# Nanobody variants against a protein adenylyltransferase

The nanobody covers a patch of its target, a protein adenylyltransferase, where a helix bearing aromatic and aliphatic side chains lies beside a β-strand. Every structure and binding outcome here is computed, and none is measured.

Target sequence: METKKTQTLRKLKSNIKTIKNFGVERIGLFGSVVKGMSGKDSDIDIIVEFKKEDETFSNLMNLYFFLEKLFGRKVDLVTKDSISPYIKPYILKEVVYIEGLS

Starting nanobody: EVQLLESGGGEVQPGGSLRLSCAASGFISSSDLMSWYRQAPGKQREWVSTIIGDGTTYYAESVKGRFTISRDNAKNTLYLQMSSLRAEDTAVYYCARGRGDASSFTISLKLVWGQGTLVTVKP

In silico complex, binder last:
């Protein structure tokens, strides 16, 4: 009944305070989970933007560990600018961001 | 698929030194972001240090000035030289591989993890 996409988004929304504490300005899902093509072994693809003053390795790595614990599976966490400009428009069209961060 | 294997852990007295190694089974390129993490008993895994392809290094504040990360591309090996060790440095140490360029904060954490090596700093 509830899709993997909806379950994943709900987990992020339920933890918005913790995510915000890492300095996250925007966080969203993309890839197979969003397209409804995920299998049981599929990684969860997450795009993140930090507030400029919070762009640190510590914040990024702490967010990564939090997300892997939250989802109980492998997470592919990427910063917005790590996406190739050639595919970025396609990724951004499919991204589903959670609301309430800023 | 890259596989990572840590070694060099052991027991050491406070103030002592150890050098950890992480052997990779696959090619490590200049676009790879190589890191050390650690996990003390009952605590969350925490980031220790990262080296990127151009040789730039980053350190957690708790280890800055005491630990040195390096890589040897010819041996496909990552190192962590640990000095002035303290009881709080006791942990299992893991190496990890991601991708990125820190100069623009363009980082992709699709991490590949090693199995870990134990470092014990005795009181």

Numbering is sequential along each chain and follows no antibody scheme. In the starting model, the binder's CDR3 runs along the target strand from Asp76 to Thr79, while CDR and framework side chains meet the target helix from Phe57 to Phe65. Each trial is built on, and compared with, the best design so far, called the parent.

## Trial 1: I107N

I107N is predicted to be severely damaging. In the parent, CDR3 Ile107 rests against target Phe57 and Leu60, and its backbone hydrogen-bonds to target Thr79 and Ser82. The variant cannot be placed reliably on the target, probably because a polar amide is a poor partner for those nonpolar side chains. Isoleucine stays.

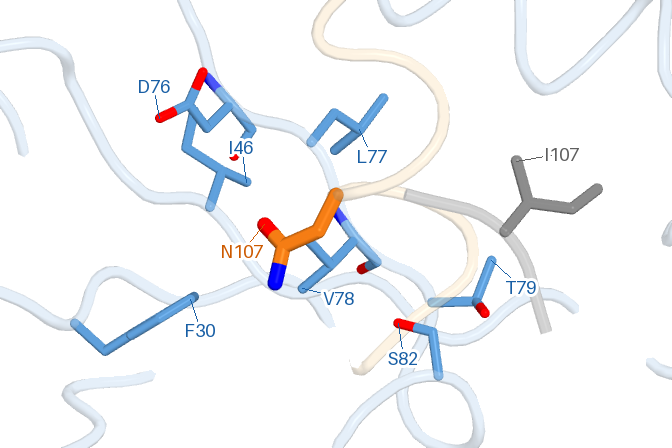
I107N near target Leu77, Val78, Thr79 and Ser82, with the old side chain in gray, the new one in orange and target residues in blue. Throughout, dashed lines are the polar contacts of just the one model drawn; only those that persist from model to model count as bonds in the text.

## Trial 2: A102P

With A102P, predicted affinity increases, and the variant becomes the parent. CDR3 Ala102 touches target Phe57, whereas proline makes no consistent target contact. The contacts do not explain the gain, though proline's restricted backbone may influence the shape of the loop.

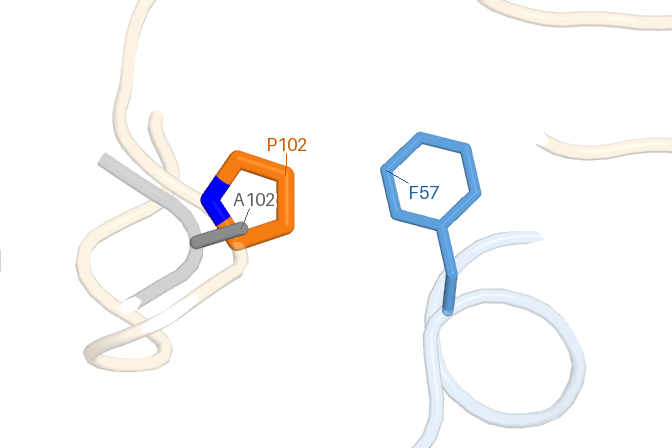
Binder mutation A102P is shown with target Phe57.

## Trial 3: L109Q

The L109Q variant ranks far lower and is dropped. CDR3 Leu109 sits among target Leu60, Met61, Tyr64 and Leu77, and pairs its backbone with that of Leu77, linking helix and strand. Glutamine yields no dependable model of the complex. It is roughly leucine's size, so the likely cost is burying a polar group.

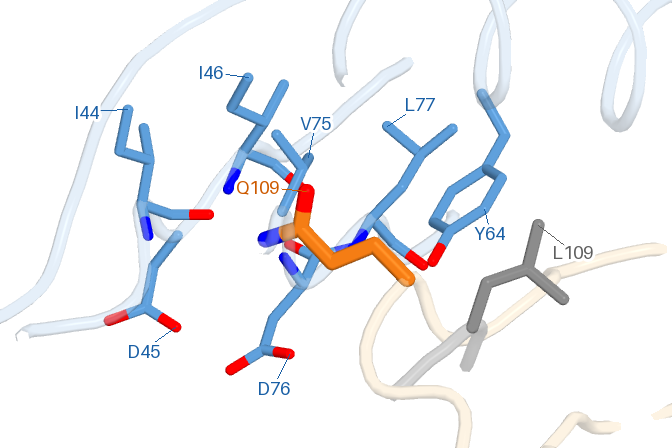
L109Q appears with target Tyr64, Val75, Asp76 and Leu77.

## Trial 4: F105D/L109G

Predicted affinity decreases sharply with F105D/L109G. CDR3 Phe105 normally lies against target Phe50, Glu55, Thr56, Leu60 and Thr79. Aspartate replaces that ring with a charge, while glycine removes the binder's Leu109 side chain altogether. The resulting complex is uncertain, and either mutation could be responsible. Neither is kept.

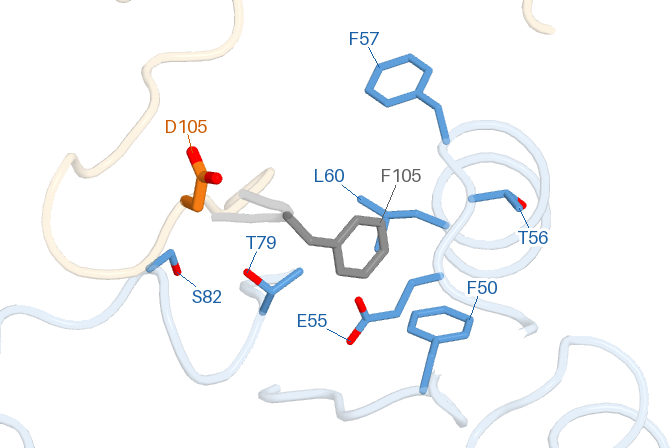
F105D is drawn among target Phe50, Glu55, Thr56, Leu60 and Thr79.

## Trial 5: I52F

I52F is predicted to be advantageous and is carried forward. CDR2 Ile52 has no consistent contact in the parent, but phenylalanine reaches target Phe57. Elsewhere, binder Phe105 loses its contact with target Leu60. Packing between the two aromatic rings may contribute here, although it need not be the whole reason for the gain.

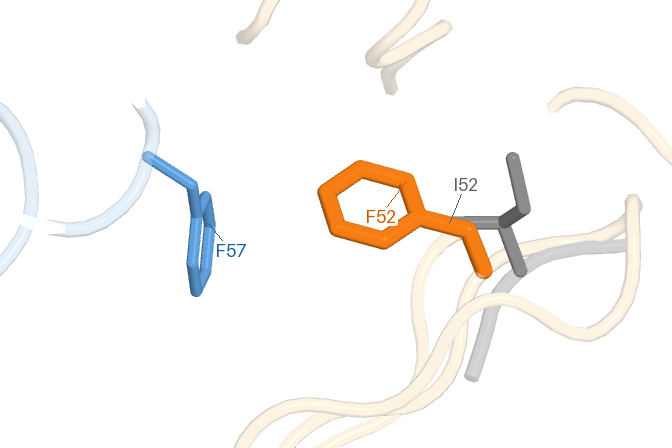
Binder mutation I52F is shown beside target Phe57.

## Trial 6: I107V/K110R

The I107V/K110R variant is predicted to bind more weakly, so the parent stands. Valine, one carbon shorter than isoleucine, keeps the backbone hydrogen bonds and the contact with target Leu60 but no longer reaches target Phe57. In CDR3, Arg110 retains lysine's contacts with target Asp76 and Val78 and adds salt bridges to target Asp45 and Asp76. Lost nonpolar packing may outweigh the new charge pairs, but the two effects are not separated.

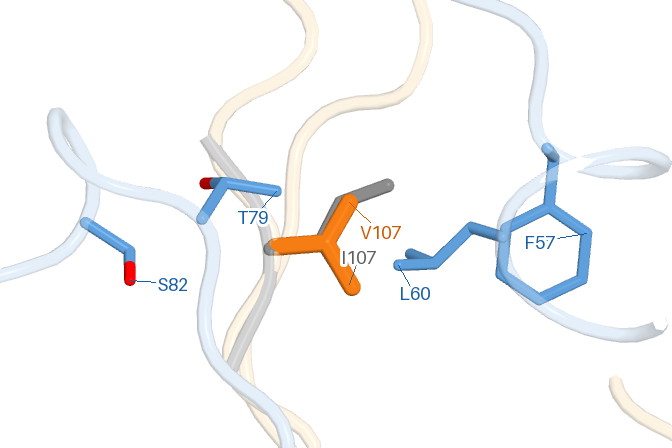
I107V appears with target Phe57, Leu60, Thr79 and Ser82.

## Trial 7: Y58K/L109N

The modelled interface deteriorates badly with Y58K/L109N, and both are discarded. In CDR2, Lys58 still meets target Phe57, as tyrosine does. Binder Asn109 gives up leucine's packing against target Leu60, Tyr64 and Leu77 and its strand pairing, leaving a backbone hydrogen bond to Tyr64.

The nanobody also shifts. Its framework contacts with the helix rearrange, its Phe105 loses a backbone hydrogen bond to target Thr79, and its Thr106 leaves target Asp81. By analogy with L109Q, asparagine is the likelier cause, though Y58K is not tested alone.

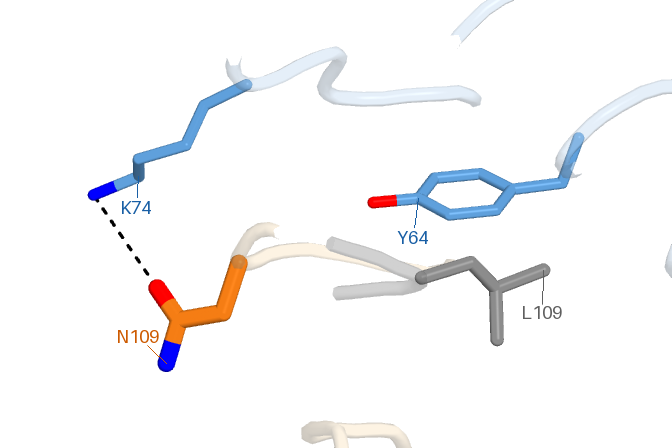
L109N is drawn with target Tyr64 and Lys74.

## Trial 8: P102A/T106S

P102A/T106S ranks higher and becomes the parent. Neither proline nor alanine at binder position 102 holds a target contact here. CDR3 Thr106 lies against target Asp81 and Ser82, whereas serine keeps the Asp81 contact and hydrogen-bonds to that residue's backbone. Binder Phe105 also regains target Leu60. Since P102A undoes an earlier gain, serine is plausibly the helpful change, but the pair does not isolate it.

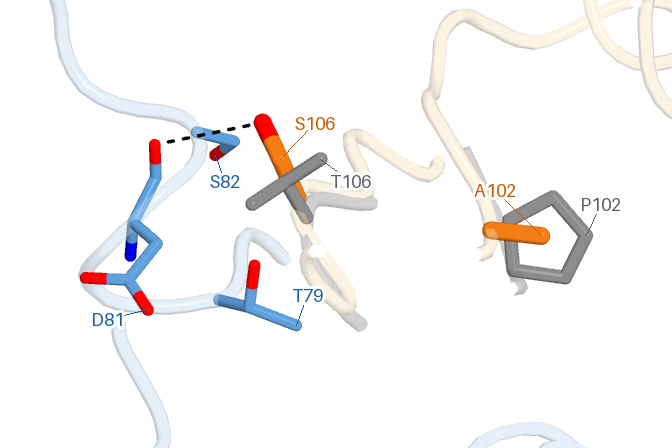
T106S and P102A are shown with target Thr79, Asp81 and Ser82.

## Trial 9: T50I/S106G

The T50I/S106G variant is predicted to bind more tightly, and both mutations are kept. CDR2 position 50 contacts target Phe57 before and after, with isoleucine offering the ring a wholly nonpolar surface. Binder Gly106 loses serine's hydrogen bond and only grazes target Thr79, Asp81 and Ser82, while neighbouring Phe105 gains contact with target Phe57. Better hydrophobic packing, a more accommodating CDR3 backbone or both could account for the result.

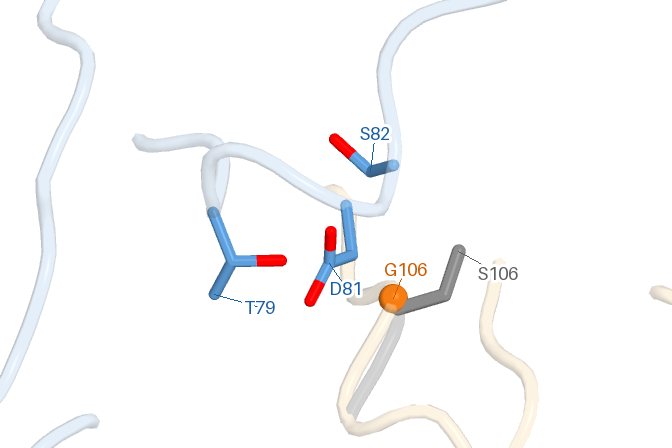
S106G appears beside target Thr79, Asp81 and Ser82.

## Trial 10: I107H/S108Y

I107H/S108Y ranks far below the parent and is set aside. Histidine puts a polar ring where binder Ile107 meets target Phe57 and Leu60. Tyrosine adds bulk where binder Ser108 only brushes target Leu77, Val78 and Ser82. No trustworthy binding geometry emerges. The result agrees with I107N, though the tyrosine may also interfere.

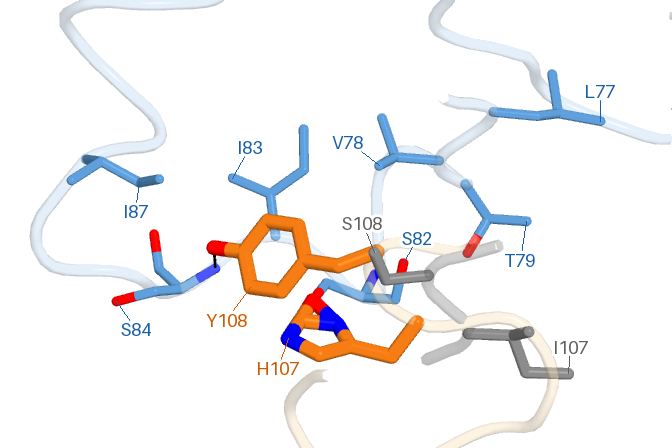
I107H and S108Y are drawn with target Leu77, Val78, Thr79, Ser82 and Ile87.

## Trial 11: L33P/L111W

L33P/L111W is predicted to be highly damaging, leaving the parent in place. CDR1 Leu33 now makes only glancing contact with target Phe57. CDR3 Leu111 leans on target Tyr64 and forms a backbone hydrogen bond to target Lys74. The variant's placement is too uncertain to assign contacts. Proline could distort the nanobody's backbone, or tryptophan could be too large for its site.

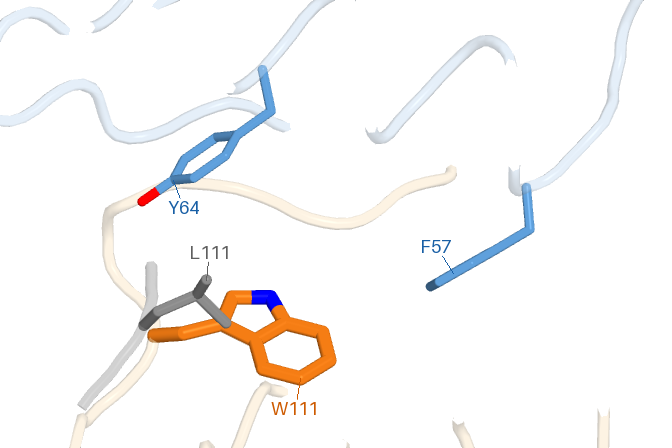
L111W is shown with target Phe57 and Tyr64.

## Trial 12: L33Y/I107T

With L33Y/I107T, predicted affinity decreases steeply, and neither mutation is retained. The model settles on no reliable complex. Threonine is β-branched like binder Ile107, but brings a hydroxyl to the position facing target Phe57 and Leu60. That polarity is a plausible cause, although tyrosine in place of the binder's lightly engaged Leu33 may contribute.

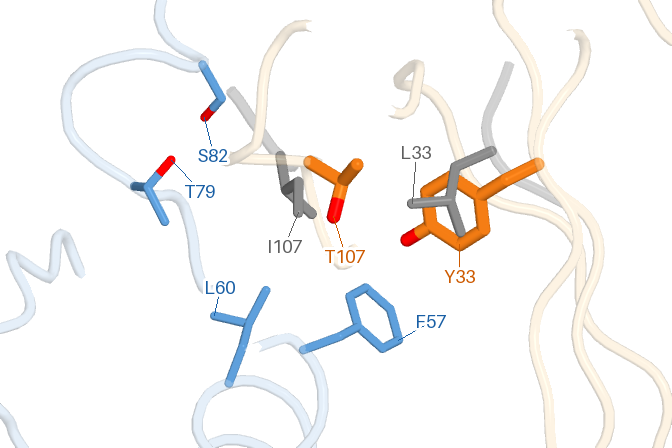
I107T and L33Y appear with target Phe57, Leu60, Thr79 and Ser82.

## Trial 13: G106N/L109E

The G106N/L109E variant is predicted to bind far more weakly and is dropped. Its position on the target is unresolved. Glutamate would carry a charge into the nonpolar site formed by target Leu60, Met61, Tyr64 and Leu77, which probably suits it no better than glutamine. Any added cost from replacing binder Gly106 cannot be separated.

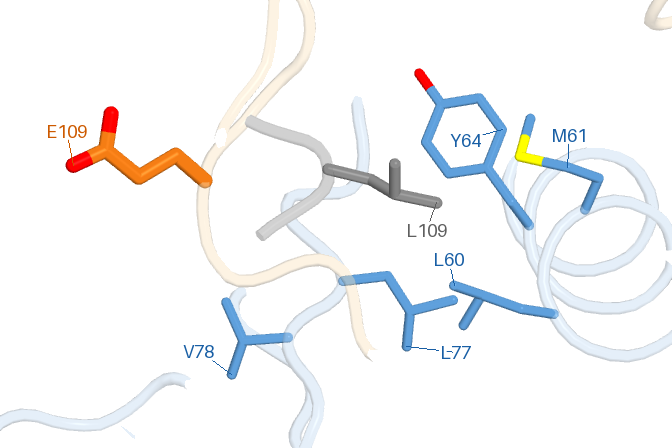
L109E is drawn among target Leu60, Met61, Tyr64 and Leu77.

## Trial 14: F52L/S104A

F52L/S104A ranks much lower, so the parent is unchanged. In this parent, binder Phe52 no longer holds a consistent target contact, and CDR3 Ser104 only skims target Asp81. Even so, the variant gives no credible docked structure. Direct contacts do not explain this loss, and an effect on loop conformation is only a possibility.

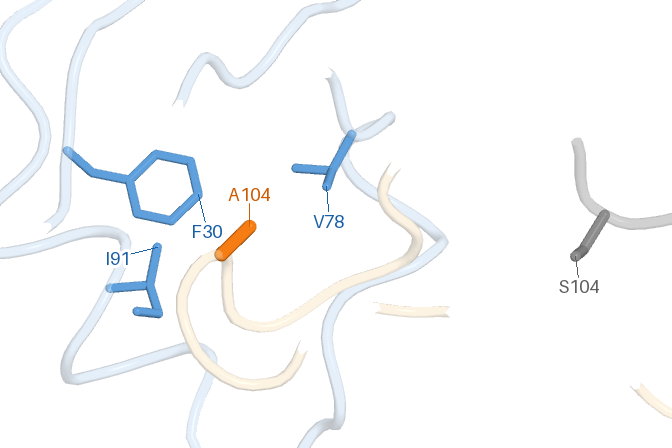
S104A is shown with target Phe30, Val78 and Ile91.

## Trial 15: G106Y/I107V

The modelled interface deteriorates markedly with G106Y/I107V, and the pair is discarded. Binder Tyr106 lies against target Asp81 and Ser82, which glycine scarcely reaches. Binder Val107 keeps isoleucine's backbone hydrogen bonds and its contacts with both target Phe57 and Leu60. The contacts therefore offer no clear cause. Tyrosine may constrain the loop, or valine may fill its site less completely.

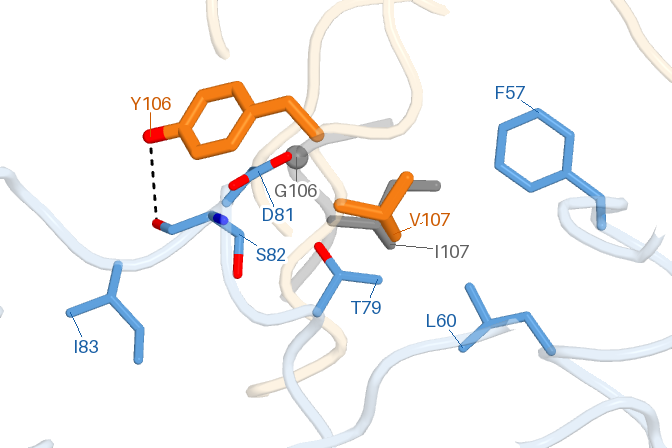
I107V and G106Y appear with target Phe57, Leu60, Thr79, Asp81 and Ser82.

## Trial 16: F52I

Predicted affinity decreases with F52I, so phenylalanine stays. Binder Ile52 touches target Phe57, which Phe52 does not consistently do in this parent, and binder Ile50 gains target Met61. The added contacts do not account for the lower rank. Together with trial 5, this shows a predicted preference for phenylalanine in two backgrounds, perhaps because it supports neighbouring binder residues.

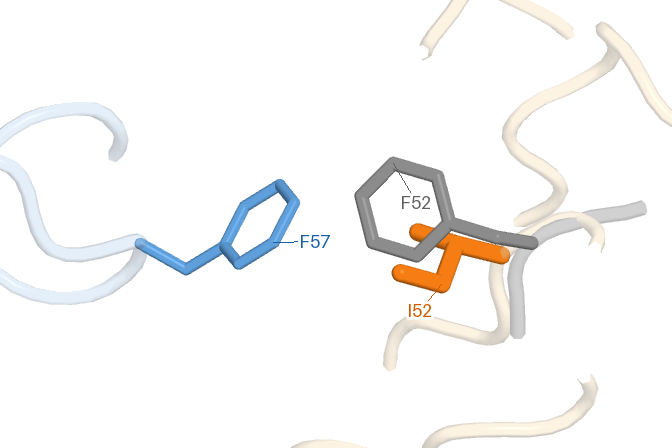
Binder mutation F52I is drawn beside target Phe57.

## Trial 17: G106E/K110Y

G106E/K110Y is predicted to be strongly damaging and is not kept. Binder Glu106 presses against target Asp81 and Ser82, while Tyr110 retains lysine's contact with target Asp76. Binder Trp47 and Ile50 both lose target Phe57, and Ile50 picks up target Met61. The pair adds a negative charge beside one aspartate and removes a positive charge beside another, so unfavourable electrostatics is a reasonable inference.

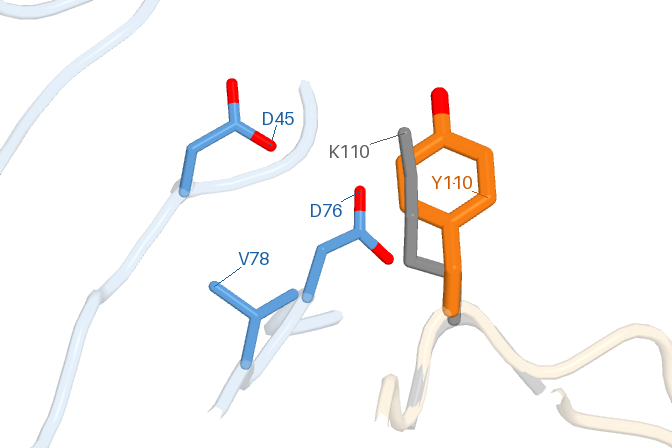
K110Y is shown with target Asp45, Asp76 and Val78.

## Final design: T50I/I52F/T106G

The best design overall comes from trial 9. It ranks far higher than the start, and its interface is predicted with confidence. It carries T50I/I52F/T106G, with position 102 back at alanine.

Final nanobody: EVQLLESGGGEVQPGGSLRLSCAASGFISSSDLMSWYRQAPGKQREWVSIIFGDGTTYYAESVKGRFTISRDNAKNTLYLQMSSLRAEDTAVYYCARGRGDASSFGISLKLVWGQGTLVTVKP

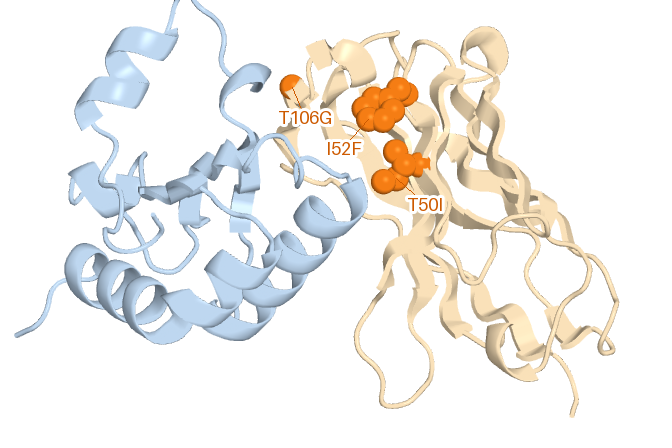
The whole final complex shows the target in pale blue, the binder in pale orange and the changes T50I/I52F/T106G as orange spheres.

## What this target wants from a binder

The predictions favour a CDR3 that pairs its backbone with target Leu77 and Thr79 while presenting alternating hydrophobic side chains. Binder Phe105 supplies a ring near target Phe50, Phe57 and Leu60. Binder Ile107 meets target Phe57 and Leu60, and binder Leu109 fills the space among target Leu60, Met61, Tyr64 and Leu77. Binder Leu111 continues the row at target Tyr64. The evidence for nonpolar side chains is strongest at 107 and 109, where single polar substitutions cause large predicted losses.

Around this core, binder Tyr37, Arg45, Trp47 and Ile50 cover the helix face formed by target Phe57, Met61 and Phe65. The predictions prefer phenylalanine to isoleucine at binder position 52. They also lean toward a small residue at 106 and lysine at 110, although that evidence comes from paired mutations.

The models argue against polar or charged residues in the hydrophobic row and, less directly, against bulk or negative charge at binder position 106. Extra contacts alone are a poor guide, since variants that gain packing or salt bridges can still rank lower.